We began with a nanobody of 121 residues, modelled against a sigma factor-like helix-turn-helix DNA-binding protein from Eubacteriales.

Here is the target: MDSRRFGWLSSLEDELLYRRLCKLPEDDLELLTLLIVDGYRQADVARLWNCSRNVIYKRLKKIKIFLNQG

And here is the starting design: QVQLQESGGGLEQPGGSLRLSCATSGVAIIINAIGWYRQAPGKQRELVATFRRDRPTKYADFVEGRFTISRDNAKNTVYLQMNGLRPEDTAVYYCHARVWDFGILGELDYWGQGTQVTVSS

Here is the predicted structure of the unmutated complex.
């Protein structure tokens, strides 16, 4: 894990959210980082990772469920 | 959730100055942009100045160096210093924040209620 790449996690004030995010696989953290820090749209990430937008959408849906359930 | 509260508007003479304040409350986890828009009667809302995360501060062309955006992190407040006011600057000025929301995994926009700036002719 590149700690500087995921440094935005340390700025979070929501401790529960922080703990849940830290449990994500590194690939899921990288996806979120591309969207949050790098400003990519989902279509841009799909192009970058050479996959369909639906793959990115489904992955984000699973992350969303995980973050909301604990 | 972010709440924005503007203040500092009023009536001023051409060439005068005003300082607008936008107090932020609530915990905004990731703020991608925060700044000011304005809307004159019968016109569309337009950008005035905004801080952007990991990008240079942006000013609209009509500002022409007369306005300066700043922030005070200790007070959770963003300011717009308005100098060289003109009658064309008459508008309602809105504080705006664009934030990342982890509930939807996307961006949301928040707006304040607006503060009236009137520059007499």
């Amino acid at each position: 894990m590149d700690s500087r790449r995921f440094g935005w996690l340390s700025s979070l004030e929501d401790e529960l959210l922080y703990r849940r995010l830290c449990k994500l696989p590194e690939d899921d953290l990288e996806l979120l980082t591309l969207l949050i820090v790098d400003g990519y749209r989902q279509a841009d990430v799909a192009r970058l990772w050479n996959c369909s937008r639906n793959v990115i959408y489904k992955r984000l849906k699973k992350i969303k469920i995980f973050l909301n359930q604990g | 959730q972010v709440q924005l509260q503007e203040s500092g508007g009023g009536l001023e003479q051409p060439g005068g100055s005003l300082r607008l304040s936008c107090a932020t409350s609530g915990v905004a986890i990731i703020i991608n942009a925060i700044g000011w828009y304005r809307q004159a009667p019968g016109k569309q809302r337009e950008l005035v100045a905004t801080f952007r995360r990991d990008r240079p501060t942006k000013y609209a062309d009509f500002v022409e160096g007369r306005f300066t955006i700043s922030r005070d992190n200790a007070k959770n407040t963003v300011y717009l210093q308005m100098n060289g006011l003109r009658p064309e600057d008459t508008a309602v000025y809105y504080c705006h924040a664009r934030v990342w929301d982890f509930g939807i995994l996307g961006e949301l926009d928040y707006w304040g209620q607006g503060t009236q700036v009137t520059v007499s002719s």

Numbering runs sequentially along each chain, without an antibody scheme. The nanobody sat on a largely hydrophobic, helical surface. From its CDR3 loop, Trp100 rested on target Leu35 and Ile36, Phe102 nestled among target Trp8, Leu17, Leu21 and Ile36, and Leu105 lay against target Leu32, Leu60, Ile63 and Lys64. In CDR1, Ile30 covered target Trp8, Leu12 and Ile36, while Arg53 in CDR2 hydrogen-bonded to the backbone of that same Ile36.

All the structures and binding outcomes here were computed, and none was tested experimentally.

## Round 1: Positions 53 and 56

Changing arginine 53 to serine and proline 56 to serine yielded a binder predicted to grip less firmly than the starting design. Arg53 had reached the backbone of target Ile36, whereas Pro56 had no lasting contact. Serine may have been too short to keep that hydrogen bond, but the variant could not be placed reliably.

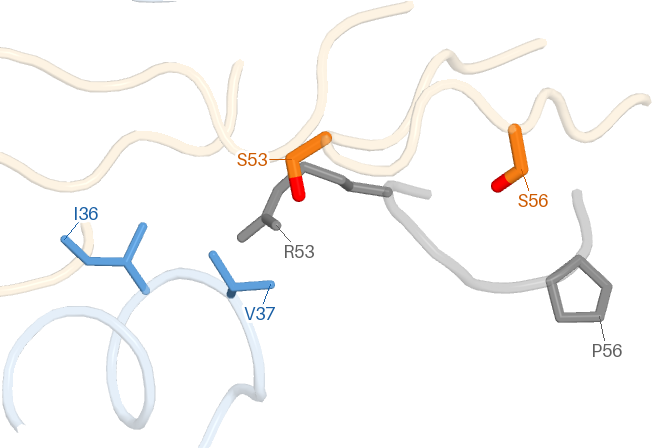
Arginine 53 to serine and proline 56 to serine near target Ile36 and Val37, with old side chains gray, new ones orange and target residues blue. Dashes in these pictures mark polar contacts in a single prediction; the text counts only contacts that most of the models share.

## Round 2: Positions 102 and 105

Against the best design so far, phenylalanine 102 to leucine with leucine 105 to isoleucine was predicted to leave a poorer binder. Both original residues had occupied hydrophobic patches, and the new contacts were uncertain. Since both replacements were also hydrophobic, size and shape probably mattered too.

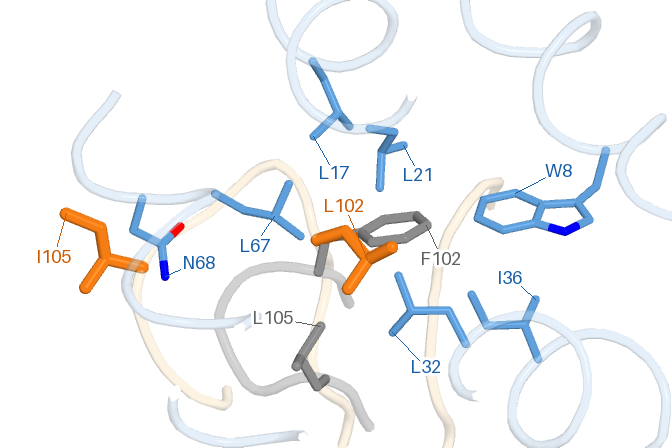
Phenylalanine 102 to leucine and leucine 105 to isoleucine, with target Trp8, Leu17, Leu21, Leu32 and Ile36.

## Round 3: Positions 32 and 100

According to the prediction, asparagine 32 to phenylalanine with tryptophan 100 to aspartate made the binder worse at holding the target. Asn32 had only grazed target Ile36, while Trp100 had covered it and Leu35. No dependable pose emerged, but bringing a charge to that greasy patch would plausibly be costly.

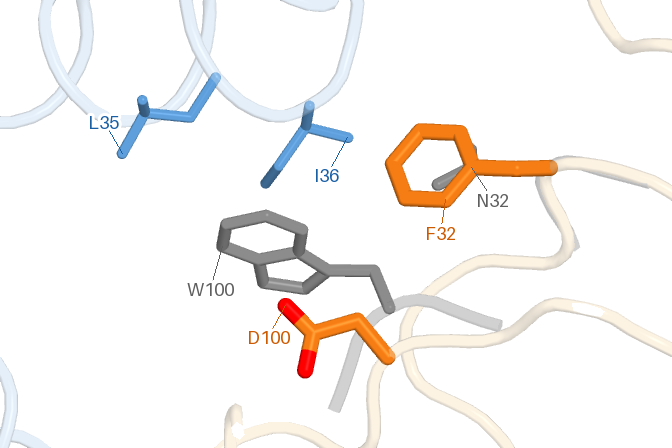
Tryptophan 100 to aspartate and asparagine 32 to phenylalanine, overlaid on the earlier design's pose beside target Leu35 and Ile36.

## Round 4: Positions 54 and 103

Aspartate 54 to tyrosine with glycine 103 to tryptophan gave a binder expected to grip about as firmly as the best design so far. The old residues had merely brushed target Val37 and Lys64, respectively. Tyr54 now touched target Ile36, Val37 and Gly39 and hydrogen-bonded to the Ile36 backbone. Trp103 lay across target Leu16, Leu17, Leu67 and Asn68, with a backbone hydrogen bond to Asn68.

However, binder Trp100 lost its contact with target Leu35, perhaps offsetting those gains. Neither substitution was kept.

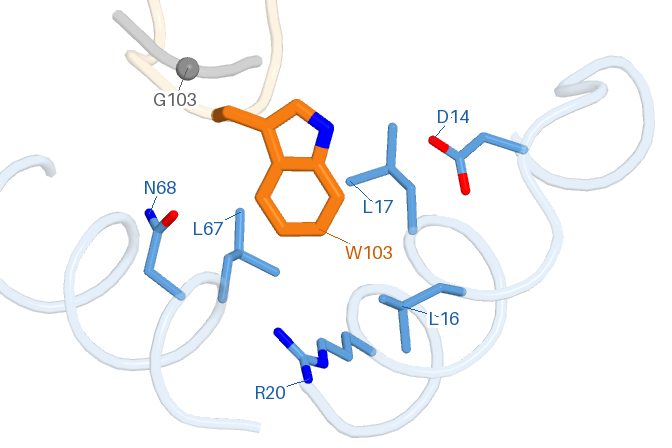
Glycine 103 to tryptophan, with target Asp14, Leu16, Leu17, Arg20, Leu67 and Asn68.

## Round 5: Positions 53 and 104

Arginine 53 to threonine with isoleucine 104 to glutamine was predicted to leave a poorer binder than the best design so far. Ile104 had hardly reached target Lys64, so suspicion fell on losing the bond from Arg53 to target Ile36. That fitted round 1, although the pose was uncertain and neither round changed the arginine alone.

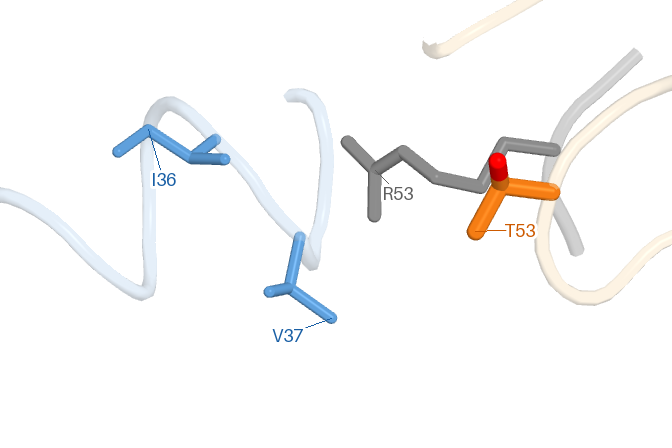
Arginine 53 to threonine beside target Ile36 and Val37.

## Round 6: Positions 29 and 102

In the prediction, isoleucine 29 to phenylalanine with phenylalanine 102 to leucine made the binder worse at holding on. Ile29 had only skimmed target Leu12, and the new contacts could not be established. The substitution shared with round 2 suggested that leucine filled the space around target Leu17 and Leu21 less well than a flat ring.

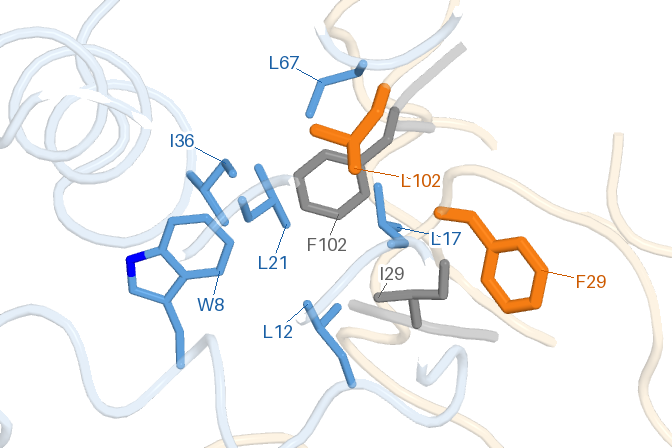
Phenylalanine 102 to leucine and isoleucine 29 to phenylalanine, with target Trp8, Leu12, Leu17, Leu21 and Ile36.

## Round 7: Positions 54 and 105

Aspartate 54 to glutamate with leucine 105 to valine yielded a looser predicted grip than that of the best design so far. The first substitution preserved a charge at the fringe, near target Val37. The second shortened a side chain that had reached target Leu32 and Leu60. Lost reach seemed the likelier cause, though there was no trustworthy pose to confirm it.

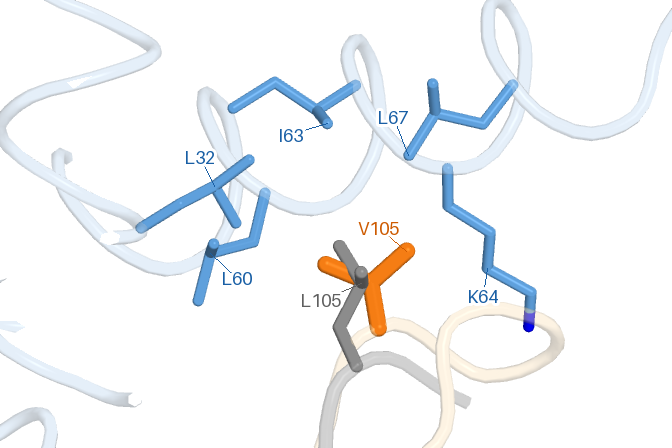
Leucine 105 to valine among target Leu32, Leu60, Ile63, Lys64 and Leu67.

## Round 8: Positions 29 and 102

Against the best design so far, isoleucine 29 to tyrosine with phenylalanine 102 to glutamine was predicted to leave a far poorer binder. Its placement was unresolved. Ile29 had been peripheral, but Phe102 had faced target Trp8, Leu17, Leu21 and Ile36, where a polar amide would probably shed water with little compensation.

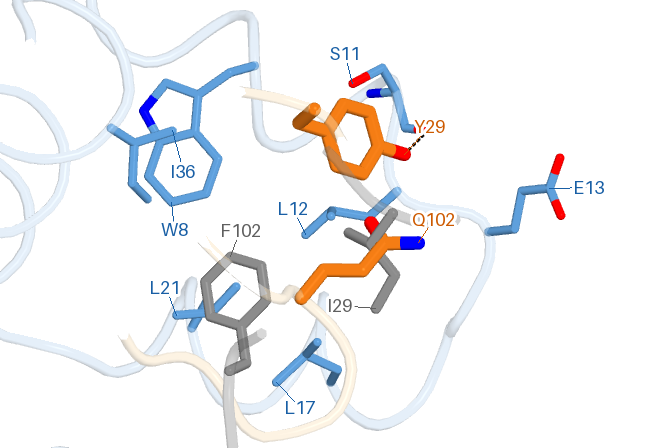
Phenylalanine 102 to glutamine and isoleucine 29 to tyrosine, with target Trp8, Leu12, Leu17, Leu21 and Ile36.

## Round 9: Positions 54 and 105

Aspartate 54 to tyrosine with leucine 105 to alanine made the binder worse at holding the target, according to the prediction. The new contacts were unclear, but Tyr54 had been tolerated alongside Trp103 in round 4. That pointed toward alanine, whose methyl group could hardly replace leucine against target Leu32, Leu60 and Ile63.

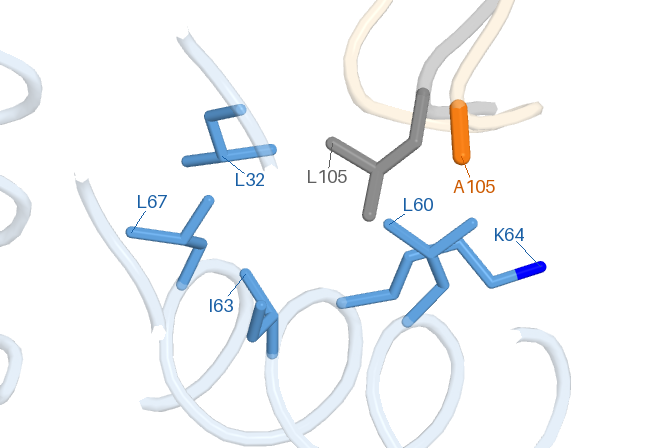
Leucine 105 to alanine among target Leu32, Leu60, Ile63, Lys64 and Leu67.

## Round 10: Positions 102 and 104

Phenylalanine 102 to tryptophan with isoleucine 104 to tryptophan produced a binder expected to grip less firmly than the best design so far. A larger ring may have crowded the site around target Leu17 and Leu21, or bulk near target Lys64 may have disturbed the binder's loop. Without a reliable pose, we could not tell.

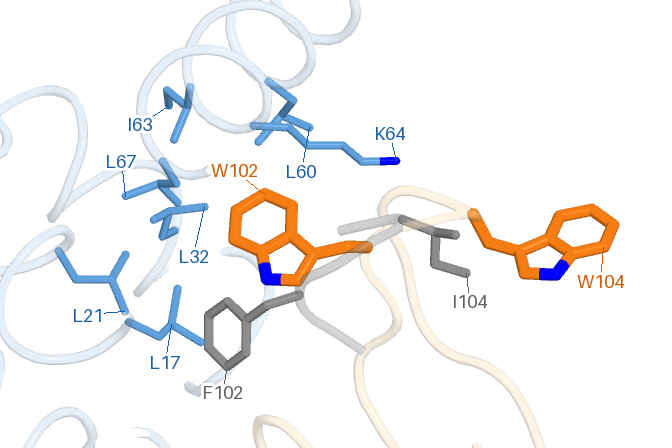
Phenylalanine 102 to tryptophan and isoleucine 104 to tryptophan, with target Leu17, Leu21, Leu32, Leu60 and Lys64.

## Round 11: Positions 102 and 104

Phenylalanine 102 to proline with isoleucine 104 to lysine was predicted to leave a poorer binder, so the starting design remained the best so far. Proline removed the ring that had met target Trp8 and its neighbours, and it restricts the backbone. Lysine might also have been repelled by target Lys64, though the modelled placement was too uncertain to show either effect.

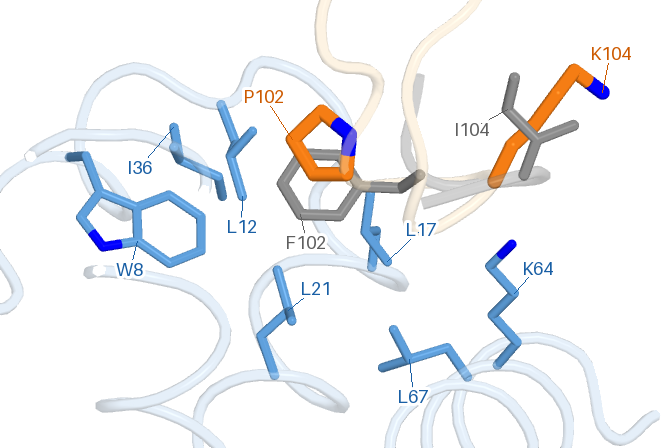
Phenylalanine 102 to proline and isoleucine 104 to lysine, with target Trp8, Leu17, Leu21, Ile36 and Lys64.

## Round 12: Positions 28 and 105

According to the prediction, alanine 28 to serine with leucine 105 to phenylalanine made the binder far better at holding the target. Ala28 had lacked a stable contact, whereas Ser28 hydrogen-bonded to target Asp14, a natural partner for a hydroxyl. Phe105 still met target Leu32, Leu60 and Lys64, though no longer Ile63, and its broad ring may have fitted that surface more snugly.

Elsewhere, binder Asn32 gained a hydrogen bond to the target's Ile36 backbone, and binder Arg53 settled against target Val37. Neither substitution could be credited alone, and both were carried forward.

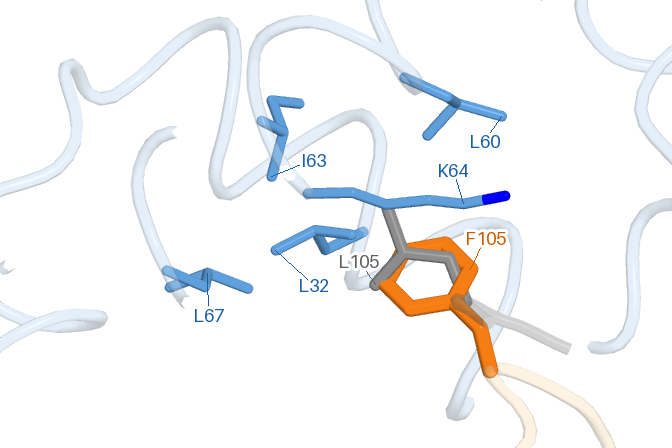
Leucine 105 to phenylalanine among target Leu32, Leu60, Ile63, Lys64 and Leu67.

## Round 13: Positions 27 and 104

Valine 27 to lysine with isoleucine 104 to valine yielded a binder predicted to grip more firmly than the round 12 design. Val27 had made no lasting contact, but Lys27 lay against target Asp14, their backbones joined by a hydrogen bond. Its positive charge may also have suited that acidic loop. Position 104 had no consistent contact before or after, although an indirect effect remained possible. Both substitutions were kept.

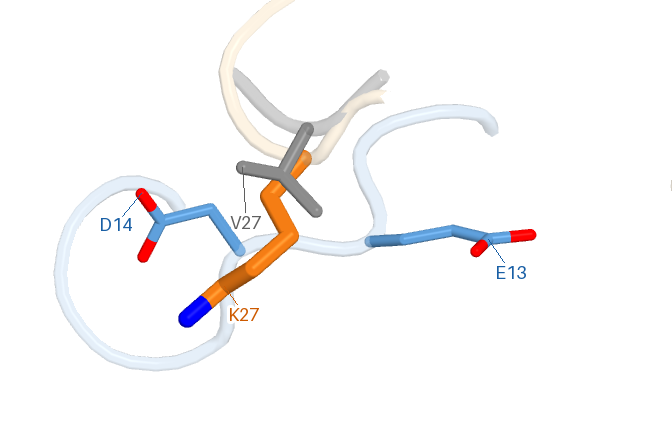
Valine 27 to lysine beside target Glu13 and Asp14.

## Round 14: Positions 102 and 105

Against this updated design, phenylalanine 102 to serine with phenylalanine 105 to glutamine was predicted to leave a far poorer binder. By then Phe102 also reached target Leu67, while Phe105 rested on target Leu60 and Lys64. The variant found no convincing pose, plausibly because polar groups had replaced both hydrophobic anchors.

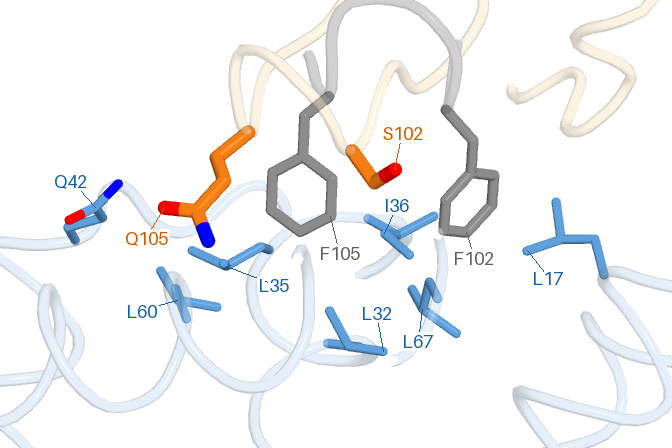
Phenylalanine 102 to serine and phenylalanine 105 to glutamine, overlaid on the earlier design's pose with target Leu17, Leu32, Ile36, Leu60 and Leu67.

## Round 15: Positions 29 and 102

In the prediction, isoleucine 29 to glutamate with phenylalanine 102 to tyrosine made the binder far worse at holding on than the best design so far. The new contacts were uncertain. Tyrosine may have pushed a hydroxyl into the hydrophobic site Phe102 had filled. Glutamate, replacing a light touch on target Leu12, may have been repelled by the adjacent Glu13 and Asp14.

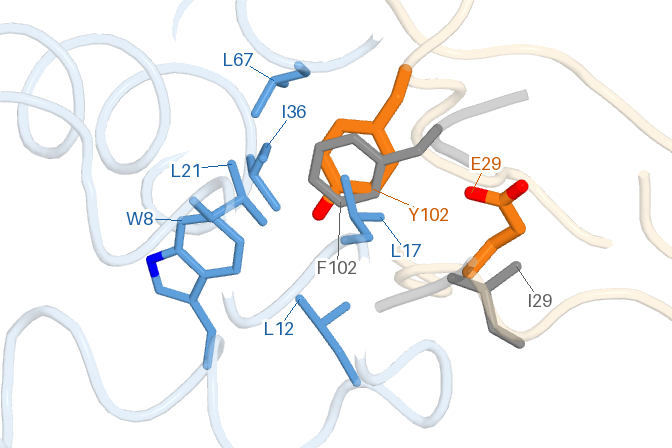
Phenylalanine 102 to tyrosine and isoleucine 29 to glutamate, with target Trp8, Leu12, Leu17, Leu21, Ile36 and Leu67.

## Round 16: Positions 28 and 105

Serine 28 to alanine with phenylalanine 105 to leucine gave a binder expected to grip far less firmly than the best design so far. This undid round 12. Leu105 touched target Leu60 and Lys64 just as the ring had, but Ala28 lost the hydrogen bond and only grazed target Asp14 and Leu17.

Hydrogen bonds from binder Lys27 to target Asp14 and from binder Asn76 to target Glu13 also vanished, as did the contact of binder Arg53 with target Val37. A new backbone hydrogen bond from binder Gly103 to target Lys64 apparently could not compensate. Ser28 and Phe105, as a pair, seemed to help seat the wider interface.

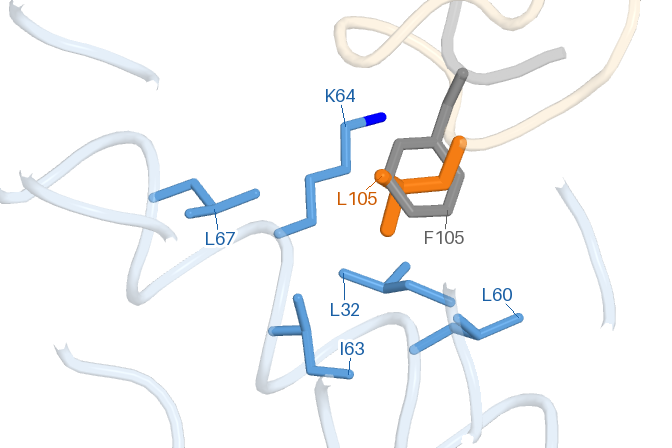
Phenylalanine 105 to leucine among target Leu32, Leu60, Ile63, Lys64 and Leu67.

## The interface as a whole

The best design overall came from round 13 and was predicted to bind far better than the start. It carried valine 27 to lysine, alanine 28 to serine, isoleucine 104 to valine and leucine 105 to phenylalanine, and its interface was modelled with confidence.

Here is its sequence: QVQLQESGGGLEQPGGSLRLSCATSGKSIIINAIGWYRQAPGKQRELVATFRRDRPTKYADFVEGRFTISRDNAKNTVYLQMNGLRPEDTAVYYCHARVWDFGVFGELDYWGQGTQVTVSS

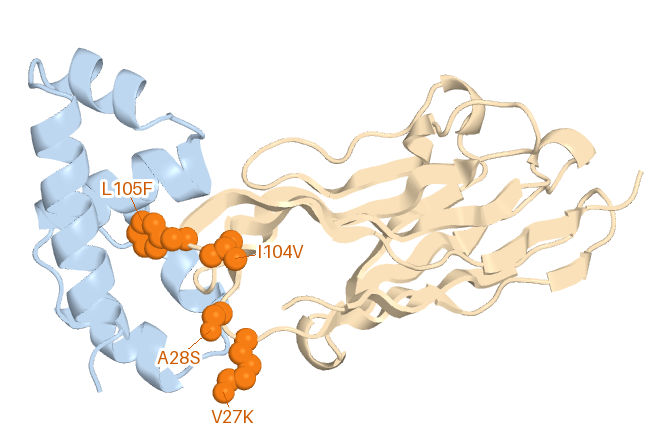
The whole final complex, with the target pale blue, the binder pale orange and side chains that differ from the start as orange spheres.

So what did this target want? The predictions favored a hydrophobic core on the binder: Ile30 and Trp100 around target Ile36, Phe102 among target Trp8, Leu17, Leu21, Ile36 and Leu67, and Phe105 against target Leu60 and Lys64. Around that core they favored polar partners, with Lys27 and Ser28 bonding to target Asp14, framework Asn76 to target Glu13, and Asn32 to the target's Ile36 backbone. The binder's long Arg53 side chain rested on target Val37.

They disfavored variants that replaced Phe102, even with another aromatic, put a small or polar residue at 105, shortened Arg53 or put aspartate at 100. Extra bulk at 54 and 103 added contacts without predicted benefit. Because substitutions always came in pairs, these individual preferences remained inferences, but together they pointed to closely fitting rings on the target's helices and hydrogen bonds to its acidic loop.